# Editing an antibody Fv against a helix-turn-helix protein

The target is a helix-turn-helix domain-containing protein from Gammaproteobacteria.

Target sequence: MNVRESSLIAYDTLKTADLGRQEKQVLAGVALLIRTGQHTDGWVSRRQIAQLTGLETSTVAARTNSLIAAHRLVESEELTPCPVTGRNVHKVGLPASGGRAAA

Starting Fv, with the heavy chain (HC) and light chain (LC) each numbered sequentially: VH: EVKLVESGGGLVKPGGSLKLSCAASGFTLKDSYMSWVRQTADKRLEWVASIYTEDIILYSGSVKGRFTISRDIARNILYLQMSSLRSEDTAMYYCARISQDGFGMDYWGQGTLVTVSA VL: DVVVTQTPLSLPVSLGDQASISCRSSQSLLSPSGINLLEWYLQKPGQSPKLLIYKGSNRFSGVPDRFSGSGSGTDFTLKISRVEAEDLGVYYCFQNDLNSYTFGGGTKLEIK

Backbone model:
Amino acid sequence: MNVRESSLIAYDTLKTADLGRQEKQVLAGVALLIRTGQHTDGWVSRRQIAQLTGLETSTVAARTNSLIAAHRLVESEELTPCPVTGRNVHKVGLPASGGRAAA
Amino acid sequence: EVKLVESGGGLVKPGGSLKLSCAASGFTLKDSYMSWVRQTADKRLEWVASIYTEDIILYSGSVKGRFTISRDIARNILYLQMSSLRSEDTAMYYCARISQDGFGMDYWGQGTLVTVSA
Amino acid sequence: DVVVTQTPLSLPVSLGDQASISCRSSQSLLSPSGINLLEWYLQKPGQSPKLLIYKGSNRFSGVPDRFSGSGSGTDFTLKISRVEAEDLGVYYCFQNDLNSYTFGGGTKLEIK
């Protein structure tokens, strides 16, 4: 359970100033998917992000990789079914913060 | 108290343009999720567009490419810019607030009528 | 394409009766986290729609407890245990999957 769901609006405004536009879209998309129950234990697929943001799948892949390298997203160790395609994929989520563990 | 007031509706010919406004009071648009929903004469409801953040904006397939949702945070006004209007766009247009957890349009305005007729 | 289908289209009742309205979805509305992405709205004559139920079964603030939502996945029901005159109007279900947003066709609740 992610205790930070109630502060996602503040998250978008305070922690994204150094990000490009498409990176902001990807990060906001992950946060919204989690807030609205479109996730499994805090994990979402790149295809869910693409559907929500309207970005091409290749763009989402590149931006999620950049965000993972920047420690703004984390990638799952397990392969689990994407709710869009049904294929097993590595998913992404928000990093664990301060006093709480990520799902 | 939360209040939403739509304006800018009217009669327009096919192919024309119209910009709707939704003035919000009792809350700030900066911290809120908003939608436009329309109702045709047969009482059917159709979702039109939603804005969650400046980075997440969604449109129904029937209006994508023709309509633009936007907002003026300083004036606390939500907009719907409509272009290439068709007769099937004739409807009462409502703005509505989506609850902060994203589940339910909890407050609606009274609507503004758009009629697209030759 | 998610389609939600309401039945009946018209529901005549006597005051004090129980009313039951069905909403069926062409695809499951159960989110990966276990939330039903289904809402119910009432539009009284001359008014804009108002939220009654969200997440399939949660009553919105101020909604009387004679209204209840139930069901999961593809089949949902709104019940009114004892209909009052103020309950008359058109009821709509609405699915709020971020990929597609659709209203049902409406059910008019009216006096026999």

All structures and outcomes described here are computational predictions, not experimental measurements.

## HC D to Y at position 31

Changing D to Y at HC position 31, in CDR-H1, is predicted to be harmful relative to the starting design, which is the initial baseline. The aspartate has no stable contact, whereas the tyrosine lies against target A96 in a shifted pose. The new contact probably does not compensate for that displacement.

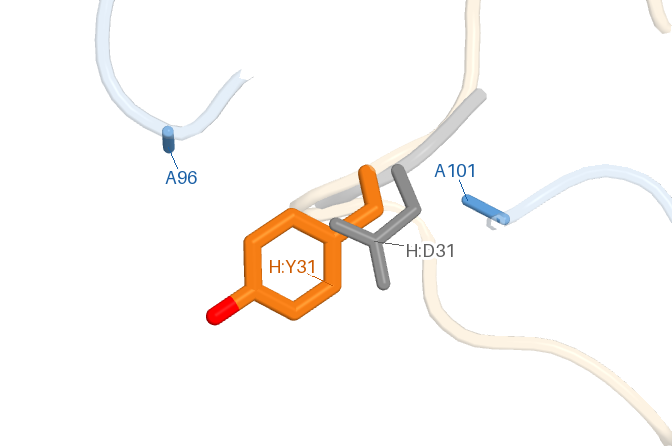
HC D to Y at position 31 near target A96 and A101, with the old binder overlaid on the new pose, the old side chain gray, the new one orange and target residues blue. Each close-up shows one of several predicted models, with close polar atoms joined by dashes; the text goes by what most predictions agree on, which may be fewer bonds.

## HC Y to K at position 52

The edit Y to K at HC position 52, in CDR-H2, is predicted to be strongly deleterious. The tyrosine rests against L32 on a target helix, and the lysine mutant cannot be placed reliably on the target. A flexible, charged side chain is probably a poor cover for this hydrophobic surface.

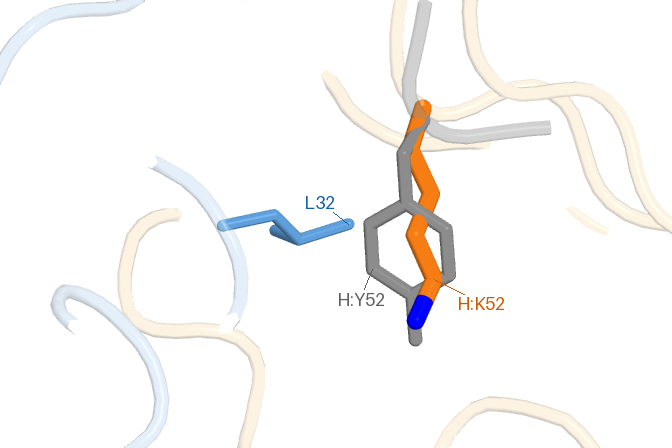
HC Y to K at position 52, with target L32.

## LC L to I at position 98

With L to I at LC position 98, in CDR-L3, predicted binding is reduced. The leucine contacts target L32 and L52, and the isoleucine keeps these partners while adding target Q38. The contacts do not explain the decline, although branching nearer the backbone may fit less well.

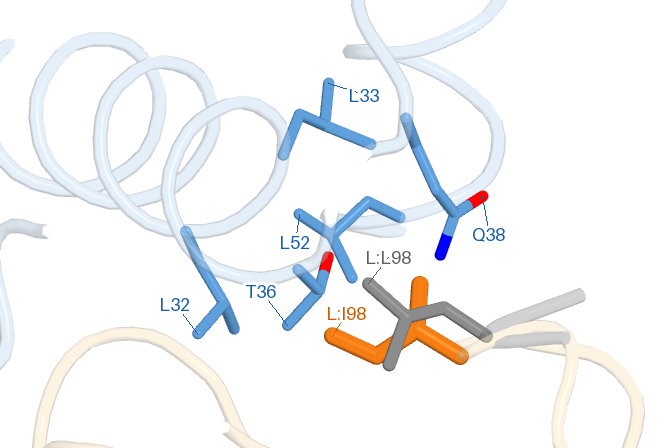
LC L to I at position 98, with target L32, L33, T36, Q38 and L52.

## HC F to K at position 103 and LC P to S at position 32

The mutant combining F to K at HC position 103 (CDR-H3) with P to S at LC position 32 (CDR-L1) underperforms in silico. The phenylalanine sits against target T36, but the lysine finds no lasting partner. The proline contacts target Q38, H39 and P83, whereas the serine meets target Q51 in a different pose. Losing nonpolar surface at either site could explain the rearrangement.

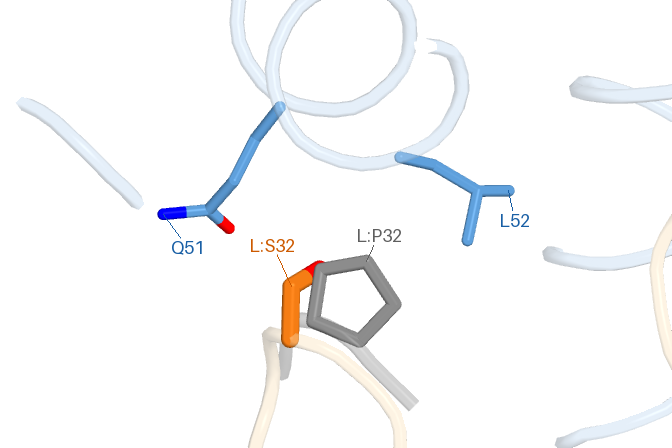
LC P to S at position 32, with target Q51 and L52 and the old binder overlaid on the new pose.

## LC L to F at position 98

The predicted effect of L to F at LC position 98 is negative. The ring retains target L32 and L52 and also reaches L33, T36 and Q38, but LC S33 loses its packing against target H39. Since isoleucine also adds contact without benefit, shape appears to matter more here than the extent of contact.

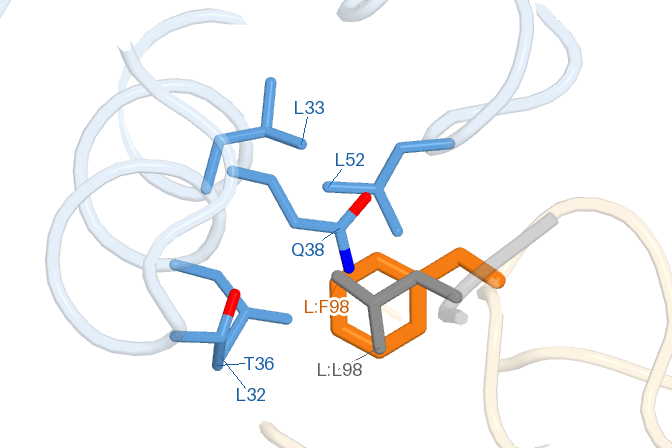
LC L to F at position 98, with target L32, L33, T36, Q38 and L52.

## HC I to Y at position 56 and LC N to S at position 99

Predicted binding is greatly reduced by I to Y at HC position 56 (CDR-H2) together with N to S at LC position 99 (CDR-L3). In the baseline, the isoleucine covers target A28, L32 and L52, and the asparagine hydrogen-bonds to target Q51. The mutant adopts another pose, with the tyrosine against target L14, I34 and L94 and the serine against L14. The tyrosine may be too bulky for the original site, or the serine too short, but their effects cannot be separated.

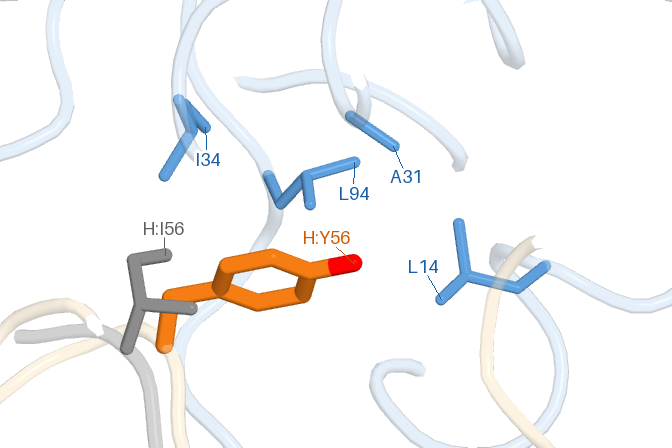
HC I to Y at position 56, with target L14, A31, I34 and L94 and the old binder overlaid on the new pose.

## LC P to S at position 32

On its own, P to S at LC position 32 is predicted to be very harmful. The proline's packing against target Q38, H39 and P83 gives way to glancing contact with Q38, H39 and T40. LC S33 loses its backbone-to-backbone hydrogen bond with target G37, although LC L98 gains contact with target Q38. Proline probably both supplies a packing surface and holds CDR-L1 in shape against the target loop.

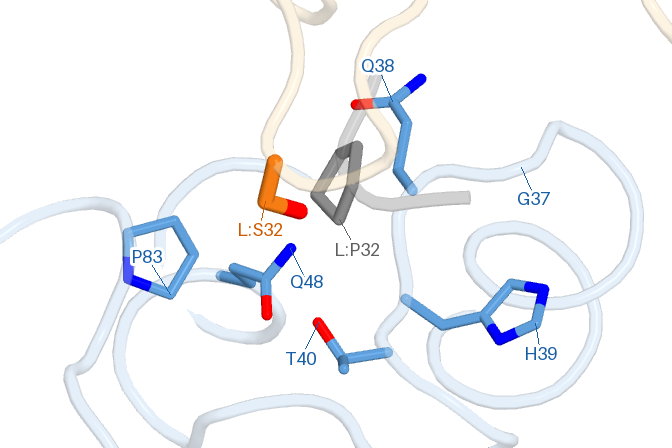
LC P to S at position 32, with target G37, Q38, H39, T40, Q48 and P83.

## HC D to T at position 31 and LC D to F at position 97

Pairing D to T at HC position 31 with D to F at LC position 97 (CDR-L3) is predicted to be deleterious. Neither residue at HC position 31 engages the target, and both at LC position 97 only graze target Q38. Nearby, LC L37 and LC L98 gain contact with Q38, but LC L98 leaves target L32 and L52, and LC S33 no longer packs against target H39. The lost packing plausibly outweighs the gains.

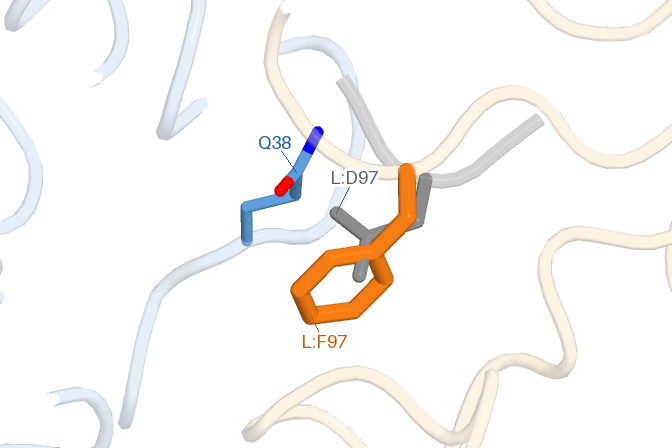
LC D to F at position 97, with target Q38.

## HC Y to D at position 33 and LC D to N at position 97

The mutant with Y to D at HC position 33 (CDR-H1) and D to N at LC position 97 outperforms the starting design in silico and becomes the baseline. Where the tyrosine lies against target L32 and R35, the aspartate forms a salt bridge with R35. HC E54 also gains a salt bridge to R35 and settles against target A28 and L32, while HC D55 releases target K24 and Q25. LC N97, like the aspartate it replaces, only brushes target Q38. Charge pairing around the arginine is a likely explanation, though neither edit is tested alone.

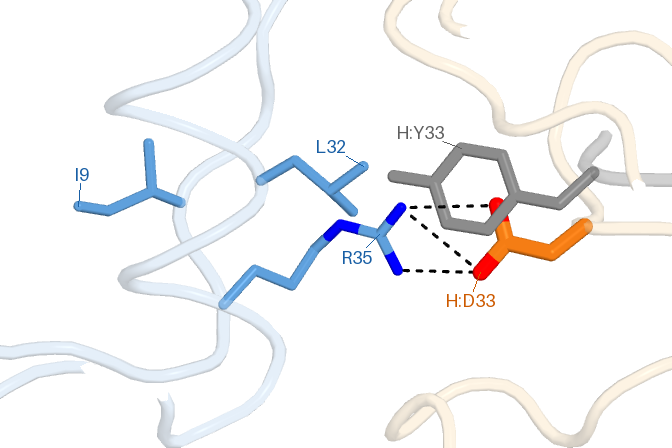
HC Y to D at position 33, with target I9, L32 and R35.

## HC K to R at position 30

Predicted binding is essentially unchanged by K to R at HC position 30, in CDR-H1, and the edit is not kept. Neither side chain holds a contact with the target, and the positive charge is conserved.

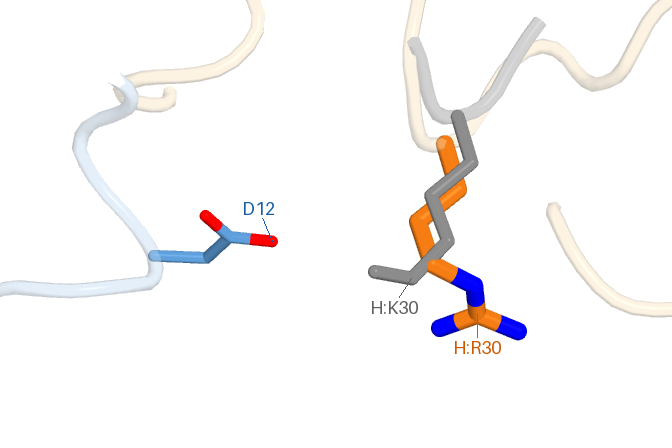
HC K to R at position 30, with target D12.

## LC P to L at position 32

The edit P to L at LC position 32 has a negative predicted effect. Leucine keeps the proline's partners, target Q38, H39 and P83, so the contacts offer no explanation. Taken with the serine result, this suggests that a nonpolar side chain preserves the packing but cannot replace proline's backbone restraint.

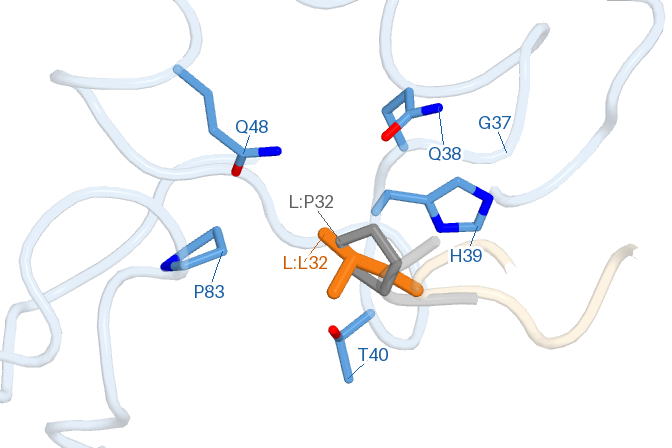
LC P to L at position 32, with target G37, Q38, H39, T40, Q48 and P83.

## HC T to V at position 53 and LC S to T at position 31

Together, T to V at HC position 53 (CDR-H2) and S to T at LC position 31 (CDR-L1) are predicted to be harmful. HC position 53 stays in marginal contact with target R35. The hydrogen bond from LC S31 to the target G37 backbone disappears, as do the backbone pairing of LC S33 with G37 and the packing of LC P32 against target Q38 and H39. The added methyl group may crowd these loops, although the HC edit could also contribute.

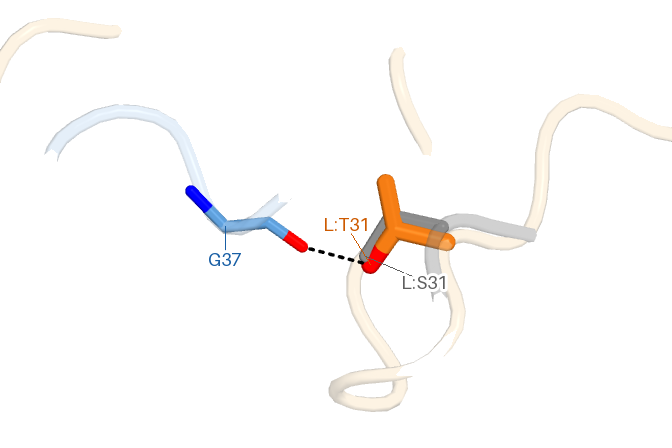
LC S to T at position 31, with target G37.

## HC E to R at position 54

With E to R at HC position 54, in CDR-H2, the design underperforms severely in silico. The glutamate contacts target Y11, A28 and L32 and forms a salt bridge with R35. The arginine keeps no stable contact, and the pose shifts. Placing a large cation beside target R35 probably causes repulsion.

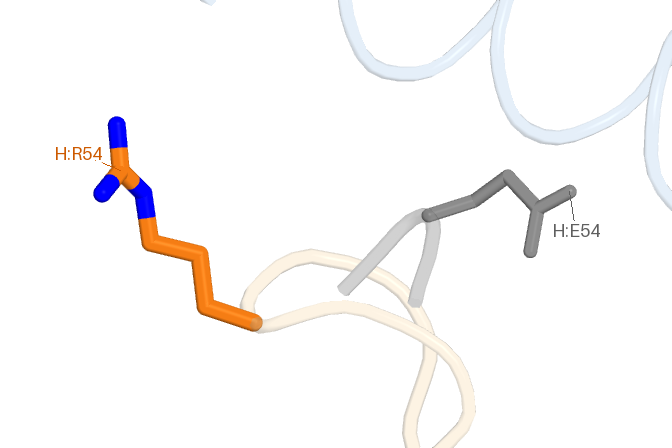
HC E to R at position 54, with the old binder overlaid on the new pose and no target residue near enough to draw.

## HC F to Y at position 103 and LC S to K at position 31

The predicted effect of F to Y at HC position 103 with S to K at LC position 31 is strongly negative. The tyrosine preserves the ring contact with target T36 and adds hydrogen bonds to the backbone of T36 and G37. The lysine, however, lacks the serine's bond to G37, and LC P32 separates from target Q38, H39 and P83. The resemblance to the LC T31 mutant suggests limited room at that position, though both mutants carry a second edit.

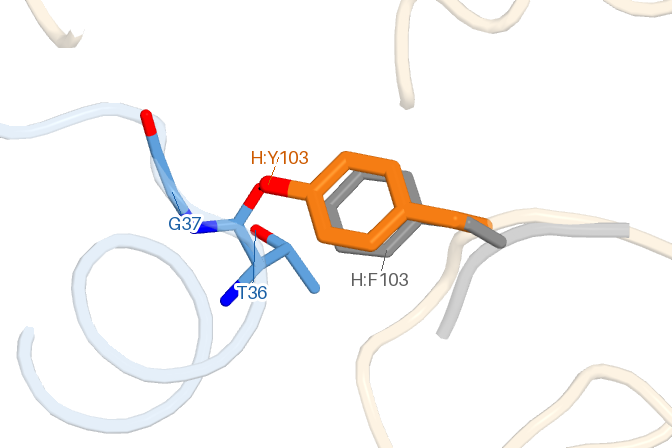
HC F to Y at position 103, with target T36 and G37.

## HC L to K at position 58

Changing L to K at HC position 58, in CDR-H2, is predicted to be beneficial, and this mutant becomes the baseline. The leucine leans on target L52, whereas the lysine hydrogen-bonds to the backbone of target Q51 and L52. LC N97 also gains a backbone hydrogen bond to target Q38. The lysine's amino group probably satisfies exposed carbonyls near the end of the target helix, which leucine cannot do.

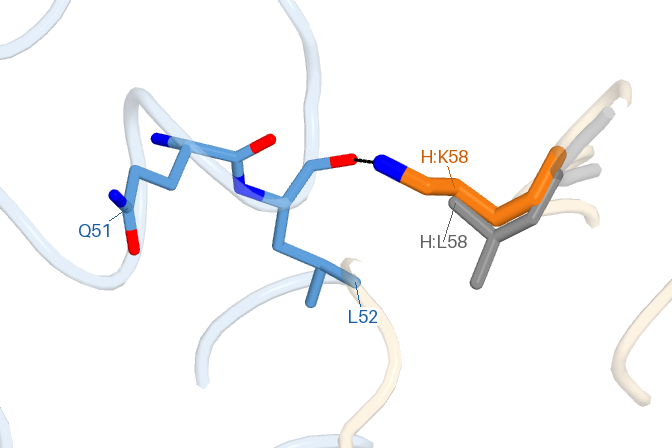
HC L to K at position 58, with target Q51 and L52.

## HC D to N at position 101

The edit D to N at HC position 101, in CDR-H3, is predicted to be neutral and is not carried forward. The aspartate only skims target R35, and the asparagine has no persistent contact. This charge seems too peripheral to contribute much.

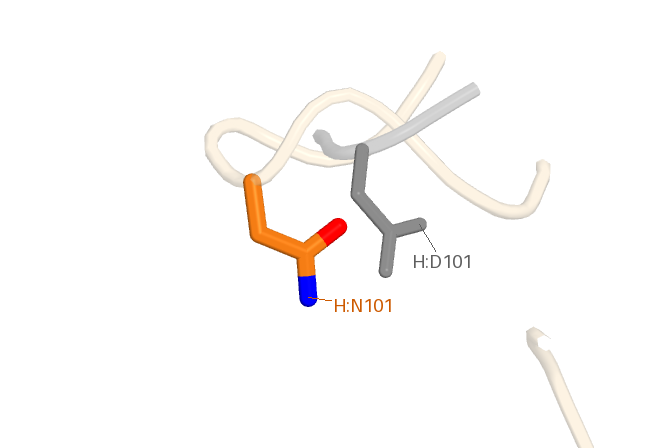
HC D to N at position 101, with no target residue near enough to draw.

## LC N to L at position 99

Predicted binding is reduced by N to L at LC position 99. Leucine touches target Q51 and L52 but cannot make the asparagine's hydrogen bond to Q51, and the backbone bond from LC N97 to target Q38 is also lost. The added nonpolar contact apparently does not replace these polar interactions.

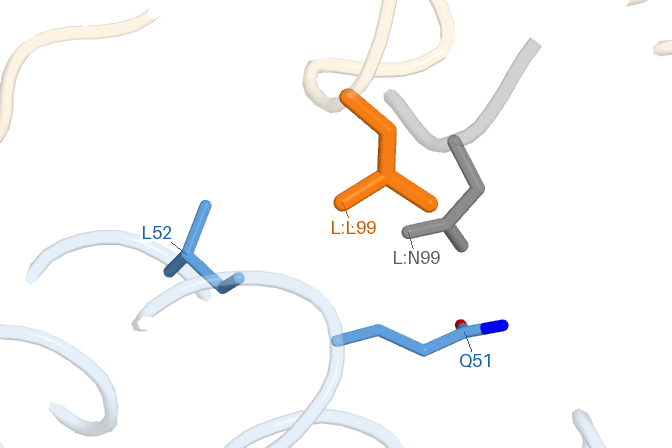
LC N to L at position 99, with target Q51 and L52.

## HC E to G at position 54

Changing E to G at HC position 54 is predicted to be harmless but offers no clear gain, so the baseline stays. The glutamate's packing against target A28, L32 and R35 and its salt bridge to R35 give way to faint contact with Y11 and A28. HC D31 also comes near the like-charged target D12. The contacts do not explain this tolerance, which suggests that the arginine mutant suffers from what it introduces more than from the loss of glutamate.

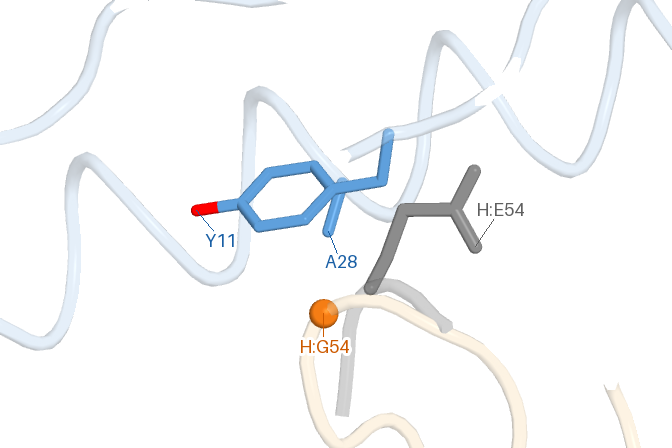
HC E to G at position 54, with target Y11 and A28 and the old binder overlaid on the new pose.

## Final design

The best design overall carries Y to D at HC position 33, L to K at HC position 58 and D to N at LC position 97. It outperforms the starting Fv in silico, and its interface is modelled with confidence.

Final sequence: VH: EVKLVESGGGLVKPGGSLKLSCAASGFTLKDSDMSWVRQTADKRLEWVASIYTEDIIKYSGSVKGRFTISRDIARNILYLQMSSLRSEDTAMYYCARISQDGFGMDYWGQGTLVTVSA VL: DVVVTQTPLSLPVSLGDQASISCRSSQSLLSPSGINLLEWYLQKPGQSPKLLIYKGSNRFSGVPDRFSGSGSGTDFTLKISRVEAEDLGVYYCFQNNLNSYTFGGGTKLEIK

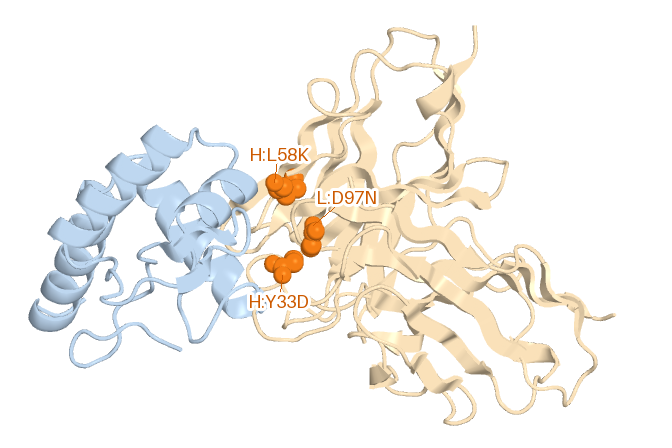
The final complex, with the target pale blue, the binder pale orange and the side chains that differ from the start as orange spheres.

## What the target wants from a binder

On the target helices, the predictions favor a hydrophobic center bordered by polar partners. Aromatic HC Y52 and aliphatic HC I56 and LC L98 cover the patch formed by target A28, L32 and L52, while the ring of HC F103 meets target T36. Target R35 pairs with acidic HC D33, favored in combination with LC N97, and is also engaged by HC T53 and the dispensable HC E54. Around target Q51 and L52, the hydrogen-bonding side chains of HC K58 and LC N99 are preferred to leucine.

Against the target loop from G37 to H39, the predictions favor the original CDR-L1: a small hydroxyl side chain at LC S31, a rigid proline at LC P32 and backbone pairing through LC S33.

They disfavor lysine at HC position 52, arginine at HC position 54, a beta-branched or aromatic residue at LC position 98, replacement of LC P32 and, less certainly, added bulk at LC position 31. Extra contacts alone are a poor guide, since several mutants gain them while predicted binding falls.